Target, bacterial ATP synthase subunit delta: MKSSASKRFAKALIEIGREEGAWDRYGKELRSVVAMFRGNPELEKVLLNPMYKLEERKALMESIASSASISPHVSKFFSILVQTRNIRFLDDISEAYSKFEDELSGRIRASVEAPTELEPALVEEIRKKLSALTGKDVILTYNCNPGLLGGLVLKIENTILDGSLKTQLELMKEKILEGVV

Starting minibinder: GPSDEEVQAEFERFKARAKETGAYEEDENLTDVENIQRAFLKVLDMGDEAEEFFEDDDDYYILILYFIRYRVN

Co-folded model of the target and the binder:
Amino acid sequence: MKSSASKRFAKALIEIGREEGAWDRYGKELRSVVAMFRGNPELEKVLLNPMYKLEERKALMESIASSASISPHVSKFFSILVQTRNIRFLDDISEAYSKFEDELSGRIRASVEAPTELEPALVEEIRKKLSALTGKDVILTYNCNPGLLGGLVLKIENTILDGSLKTQLELMKEKILEGVV
Amino acid sequence: GPSDEEVQAEFERFKARAKETGAYEEDENLTDVENIQRAFLKVLDMGDEAEEFFEDDDDYYILILYFIRYRVN
């Protein structure tokens, strides 16, 4: 499964960033290269094309990194991805890195989806309760989905969840459903 | 970060696994670290087969971290 390899690449980079106090900067650099590839799909194709020599593909990646002012450790990181043909998973790697970033920054991202529009005050109350429960700064997004036949969907996006946190989240869902009903 | 002892332990664990699977080919003209790096990059380049190699080893990120920080080539 490719997601576990992507997580390991992301973990290696953020450990270096944490030790240097630069994990936020590295995250921005990583996302800027992801955006560049999305805007220029031919770049990724060239970096993966075996008709080009590895040295040529690495030189291209170094040129991209230089033009985007990418720091030396992140530039080496991209070079390894090209050498091992793991550059194709850059989106997954960037996503995994963002989850580690949130953890280091004391942030948790969550989403709530309901069949009817929830009052803004209720959405803010949910965010506050989640923040109190986790001890973290919760970034909550809300989506109204009239297609839901019943109930509230609450998802917490976190790299690491312990069992007691999962239990508390299920209890909160029940309390919210009781209040809505 | 990983300590020097953790890094060395991961090097020895990876080396043993790579020898077991035939991915490690020692070149007397290369240092131990260079031989390990060559084998590691070869395994990472195996695609889906690499996942089976590392499925139960959550800590090979330590080798990735080392090669970002202390490039040999």

All structures and changes in binding described here were predicted by computation, and none was measured.

## Round 1: R71G

With R71G, the binder outperformed the starting design in silico by a wide margin. R71, in the loop after the binder's fourth helix, had rested against target K76. Glycine made a backbone hydrogen bond to that lysine instead, while elsewhere a salt bridge between binder D48 and target K2 was lost.

Removing a positive charge beside a lysine may have helped, and glycine can also adopt backbone angles that are difficult for other residues, which may have allowed the new bond. R71G was carried forward in the parent sequence.

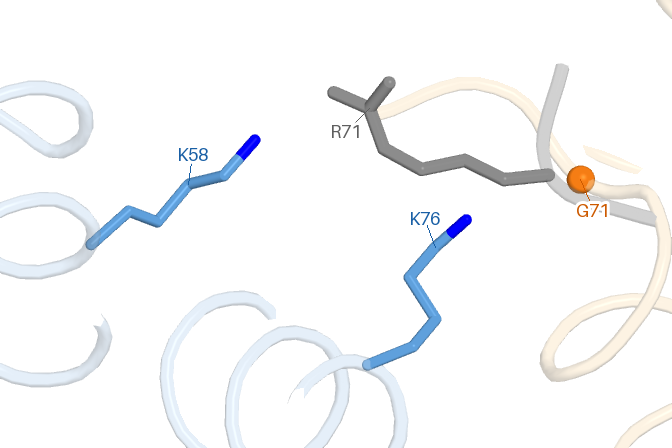
Binder substitution R71G beside target K58 and K76, with the old side chain in gray, the new residue in orange and target residues in blue. The close-ups each come from a single predicted structure, whose polar contacts are dashed; the text goes by what most predictions agree on, which may be fewer bonds.

## Round 2: L44N/I64M

Predicted binding was weaker for L44N/I64M than for the parent sequence. L44, in the binder's second helix, had touched target F9 and T84 and made a backbone hydrogen bond to target N86. Asparagine kept only the T84 contact, and neighbouring binder D45 lost its own contact with T84. In the fourth helix, M64 still met target F9 and A12 but did not reach R8 as isoleucine had.

A polar amide is probably a poor replacement for leucine beside an aromatic ring, although its effect could not be separated from that of the methionine. Neither substitution was kept.

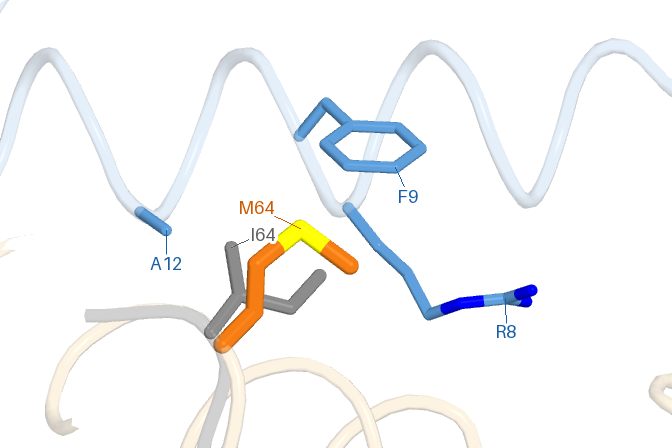
Binder substitution I64M with target R8, F9 and A12.

## Round 3: L44F/I64T

L44F/I64T underperformed the parent sequence in silico. Binder F44 stayed against target T84 but lost F9 and the backbone bond to N86, and binder T64 kept target F9 and A12 without R8. Binder D45 again lost its contact with target T84. New contacts from binder L41 to target Q83 and binder Y60 to target A5 did not compensate, nor did a salt bridge from binder D58 to target K11.

Since an aromatic and a polar residue at position 44 lost the same contacts, leucine's shape may have mattered as well as its hydrophobicity. Threonine also brought a hydroxyl to a nonpolar patch, so either substitution could have been responsible. Both were dropped.

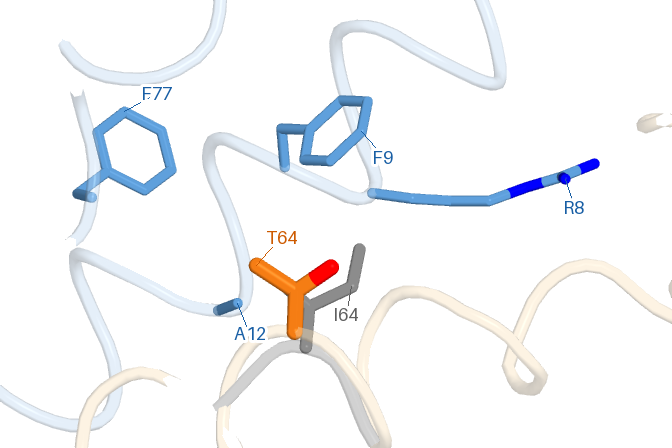
Binder substitution I64T with target R8, F9, A12 and F77.

## Round 4: Y61D

The predicted effect of Y61D was strongly negative. Y61, on the binder's fourth helix, had lain across target R8, K11 and A12. Aspartate still touched R8 and K11 and formed a salt bridge with K11, as did binder D58. However, target A12 lost contact with both position 61 and L65 of the binder, and binder D45 no longer touched target T84.

In this background, the added charge pairing apparently did not repay the loss of nonpolar cover around target A12. The parent sequence kept its tyrosine.

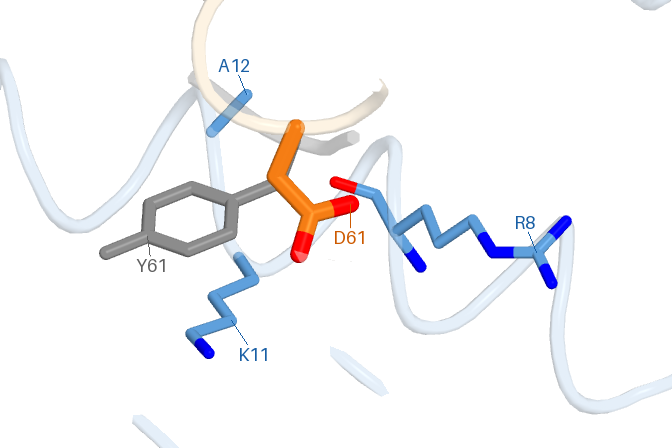
Binder substitution Y61D with target R8, K11 and A12.

## Round 5: E51D/I64G

Predicted affinity was far lower with E51D/I64G. In the parent sequence, E51 in the third helix touched target M1 and formed a salt bridge with target R8, while binder I64 sat against target R8, F9 and A12. The variant could not be placed reliably on the target, so its contacts are unknown.

Glycine removes a hydrophobic side chain and tends to destabilize a helix, and aspartate has a shorter reach than glutamate. Either could have contributed, and the pair was discarded.

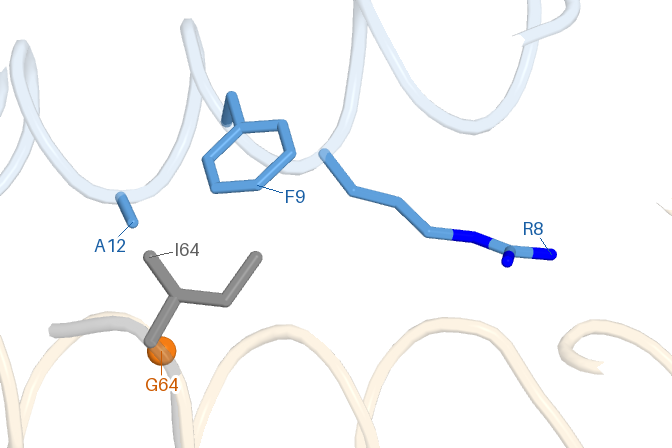
Binder substitution I64G with target R8, F9 and A12.

## Round 6: Y61D/I68T

The Y61D/I68T variant heavily underperformed the parent sequence in silico. Binder D61 exchanged the tyrosine's packing against target R8, K11 and A12 for salt bridges with R8 and K11. Further along the fourth helix, binder I68 had contacted target I16, H73 and F77, and threonine lost H73.

A smaller, more polar side chain plausibly suited that largely hydrophobic patch less well. Y61D alone had already been very unfavorable in the same parent sequence, though, so the cost of I68T remained uncertain. Neither was carried forward.

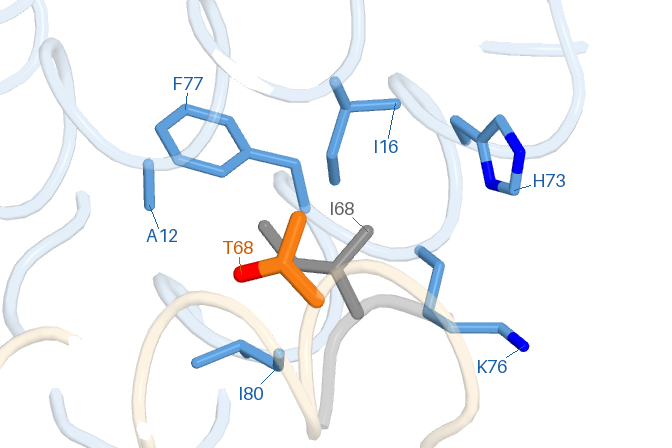
Binder substitution I68T with target A12, I16, H73, K76, F77 and I80.

## Round 7: I64L/L65I

I64L/L65I gave stronger predicted binding than the parent sequence. Binder L64 retained target F9 and A12 while giving up R8, and binder I65 met target A12, E15 and I16 just as leucine had. Elsewhere, binder L41 gained a contact with target I80, and binder E51 came to lie against target R8.

Leucine and isoleucine are equal in size but branch at different carbons, so the exchange may have let the fourth helix settle more comfortably against the target. Neither substitution was tested alone, and both entered the parent sequence.

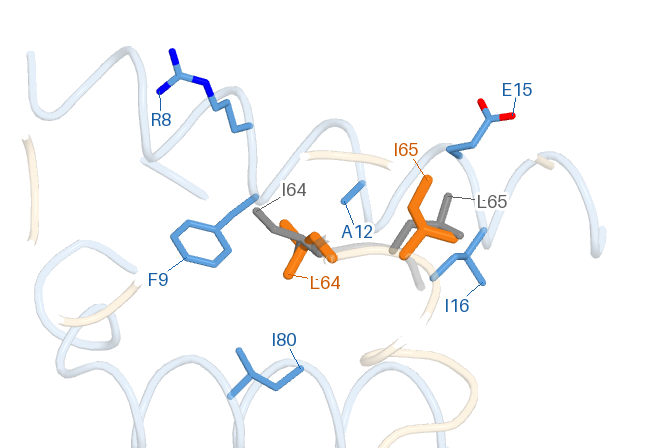
Binder substitutions I64L/L65I with target R8, F9, A12, E15, I16 and I80.

## Round 8: Y61D

In the updated parent sequence, Y61D left predicted binding essentially unchanged. The tyrosine's packing against target R8 and K11 gave way to salt bridges with the same residues, and binder D57 gained packing against R8.

Unlike in round 4, the tyrosine had no contact with target A12 to lose, and binder position 65 stayed in touch with that alanine. This may explain why the same substitution was now an even trade. It was not adopted in this round.

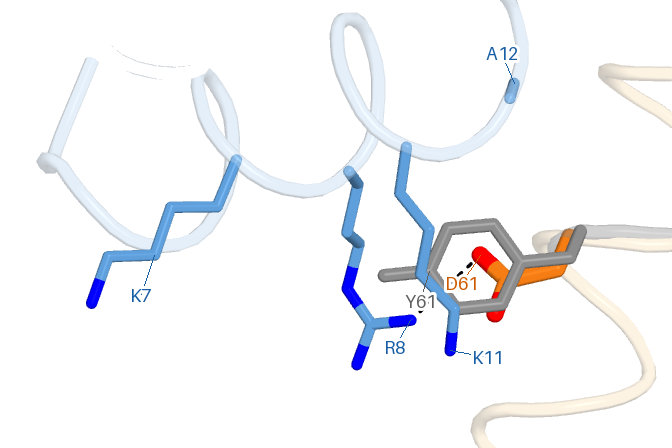
Binder substitution Y61D with target K7, R8, K11 and A12.

## Round 9: L64F

L64F made predicted binding much weaker. The binder's new ring kept leucine's contacts with target F9 and A12 and extended to F77 and I80. Binder V72 and N73 gained hydrogen bonds to target K76, while the salt bridge from binder D57 to target R8 disappeared.

These contacts do not readily explain so large a drop. One possibility is that phenylalanine was too bulky for the space between the target's helices, touching more residues while fitting less well. L64 was retained.

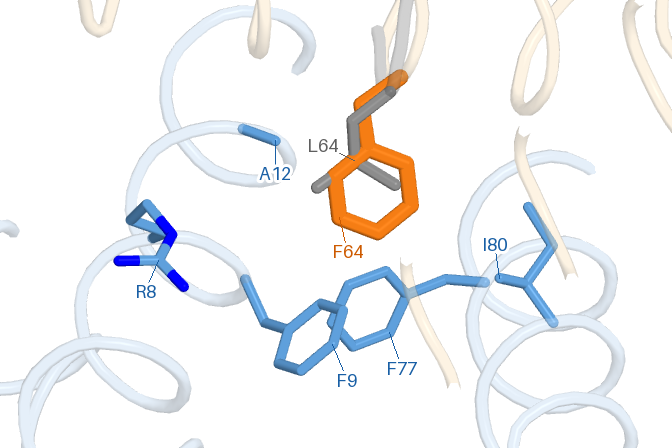
Binder substitution L64F with target R8, F9, A12, F77 and I80.

## Round 10: L41M

L41M performed about as well as the parent sequence in silico. L41, in the binder's second helix, had touched target I80 and T84. Methionine kept these and added Q83, and binder V72 and N73 formed hydrogen bonds to target K76.

The position seemed to accept either medium-sized hydrophobic side chain, with no evident benefit from the added contacts. The parent sequence stayed as it was.

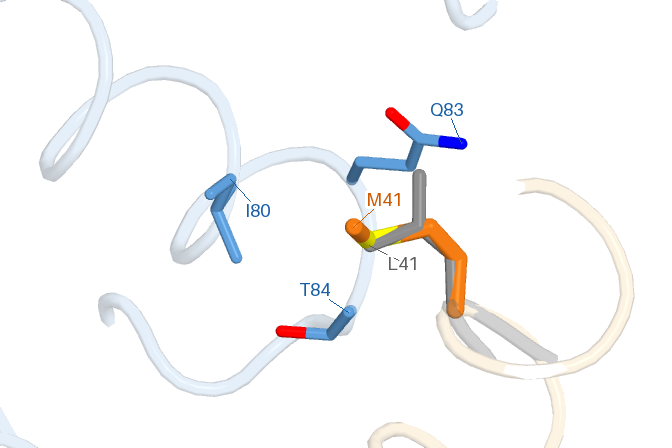
Binder substitution L41M with target I80, Q83 and T84.

## Round 11: G71Q

With G71Q, predicted affinity was much lower. The backbone hydrogen bond from binder G71 to target K76 was lost, and glutamine made no lasting contact with the target.

Glutamine is uncharged, so relief of charge repulsion was unlikely to be the whole explanation for round 1. Together, the rounds suggested that this loop needed glycine's small size or backbone freedom to approach target K76. G71 stayed.

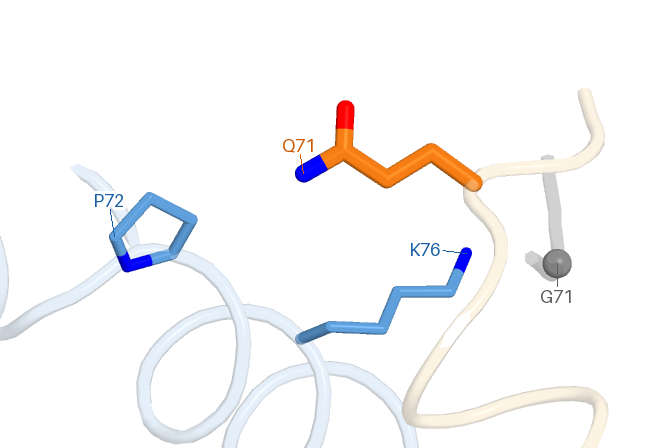
Binder substitution G71Q with target P72 and K76.

## Round 12: D57P/Y61D

The predicted effect of D57P/Y61D was positive. Binder D57 had formed a salt bridge with target R8, whereas P57 engaged it through a backbone hydrogen bond. Binder D61 replaced the tyrosine's packing with salt bridges to target R8 and K11. Binder L41 also reached target Q83, and binder D48 gained packing and a hydrogen bond with target S3, although binder E51 lost a hydrogen bond to target S4.

Y61D alone had been neutral in this parent sequence, which pointed to the proline or to the combination. Proline may have stiffened the beginning of the fourth helix while D61 took over the charge pairing with target R8. Both substitutions were carried forward.

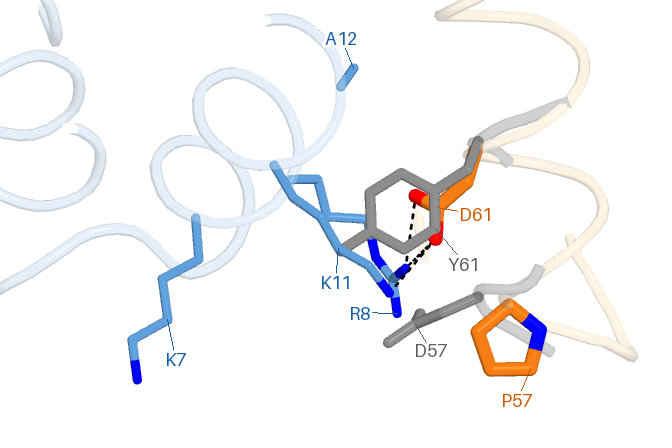
Binder substitutions D57P/Y61D with target K7, R8, K11 and A12.

## Round 13: E51K/D61A

E51K/D61A underperformed the new parent sequence in silico by a large margin. Binder E51 had lain against target R8 and formed a salt bridge with it, but lysine found no stable partner. Binder A61 touched target R8 without the salt bridges to R8 and K11. Hydrogen bonds from binder G1, L44 and D48 to target E19, N86 and S3, respectively, were also lost, while binder P2 gained a contact with target E15.

Removing acidic groups and adding a positive charge beside a basic patch probably spoiled the charge match, though each substitution's share was unclear. Neither was kept.

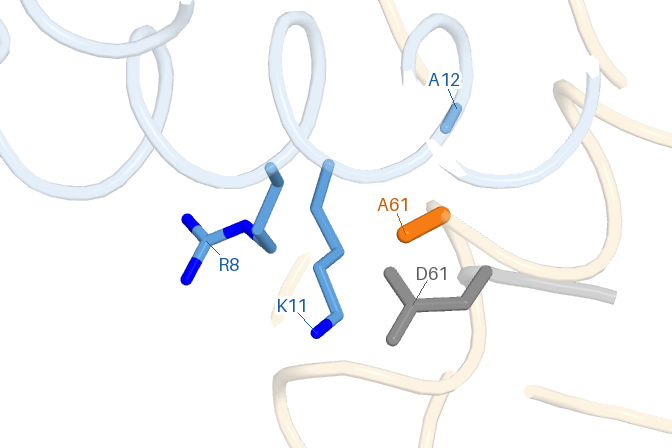
Binder substitution D61A with target R8, K11 and A12.

## Round 14: Q37E/R38K

Predicted affinity was about the same with Q37E/R38K. Neither position, both in the binder's second helix, had consistently touched the target. E37 formed a salt bridge with target K76, while K38 remained unengaged. Binder N73 gained backbone hydrogen bonds to target K76 and Q83, but contacts from binder L41 to target Q83 and binder D48 to target S4 were lost.

The gains and losses may have cancelled, and a salt bridge at the rim of an interface often adds little because water competes for both charges. The parent sequence was unchanged.

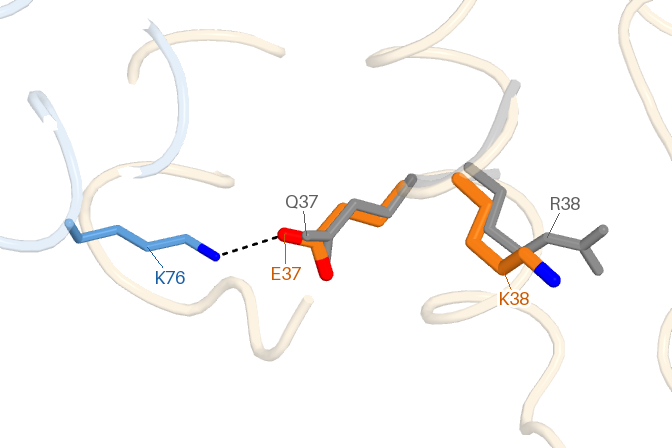
Binder substitutions Q37E/R38K with target K76.

## Round 15: N29S/D61P

For N29S/D61P, predicted binding was weaker than for the parent sequence. Binder position 29, in a loop, made no persistent target contact with either residue. Binder P61 touched target R8 and A12 but gave up the salt bridges to R8 and K11. Binder E51, L64 and V72 gained contacts with target S4, I80 and K76, respectively, while binder L41 lost target Q83 and binder D48 lost part of its hold on target S3 and S4.

Position 61 was the likelier cause, through lost charge pairing or proline's strain on the helix, but it was not tested separately. The pair was not kept.

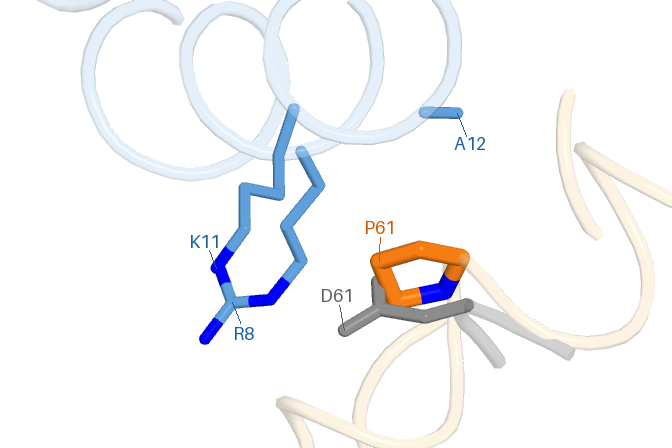
Binder substitution D61P with target R8, K11 and A12.

## The resulting design

The best design overall came from round 12. It carried D57P/Y61D/I64L/L65I/R71G, far outperformed the starting design in silico, and had a confidently modelled interface.

Final sequence: GPSDEEVQAEFERFKARAKETGAYEEDENLTDVENIQRAFLKVLDMGDEAEEFFEDPDDYDILLIYFIRYGVN

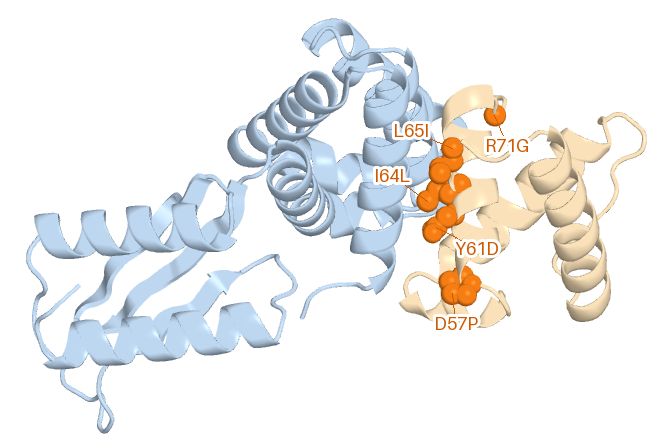
The whole final complex, with the target in pale blue, the binder in pale orange and side chains that differ from the start as orange spheres.

## What the target wants from a binder

The predictions favored a binder helix with medium-sized aliphatic side chains along the target's nonpolar surface: L64 against target F9 and A12, I65 against target A12, E15 and I16, and I68 against target I16, H73 and F77. From the second helix, binder L44 covered target F9 and T84, and leucine or methionine at position 41 covered target I80, Q83 and T84.

Around this core, they favored complementary charges. Binder E51 paired with target R8, and binder D61 with target R8 and K11, although aspartate surpassed tyrosine only alongside P57. Binder D45 and R69 paired with target R85 and E19, respectively, and binder D48 hydrogen-bonded to target S3, S4 and A5, but these positions were never varied. The clearest single preference was glycine at binder position 71, with its backbone bond to target K76.

The predictions disfavored phenylalanine at binder position 64 and arginine or glutamine at 71. On the less certain evidence of paired substitutions, they also argued against replacing binder L44, placing small or polar residues at 64 or 68, putting proline at 61, or removing the acidic side chains facing target R8 and K11.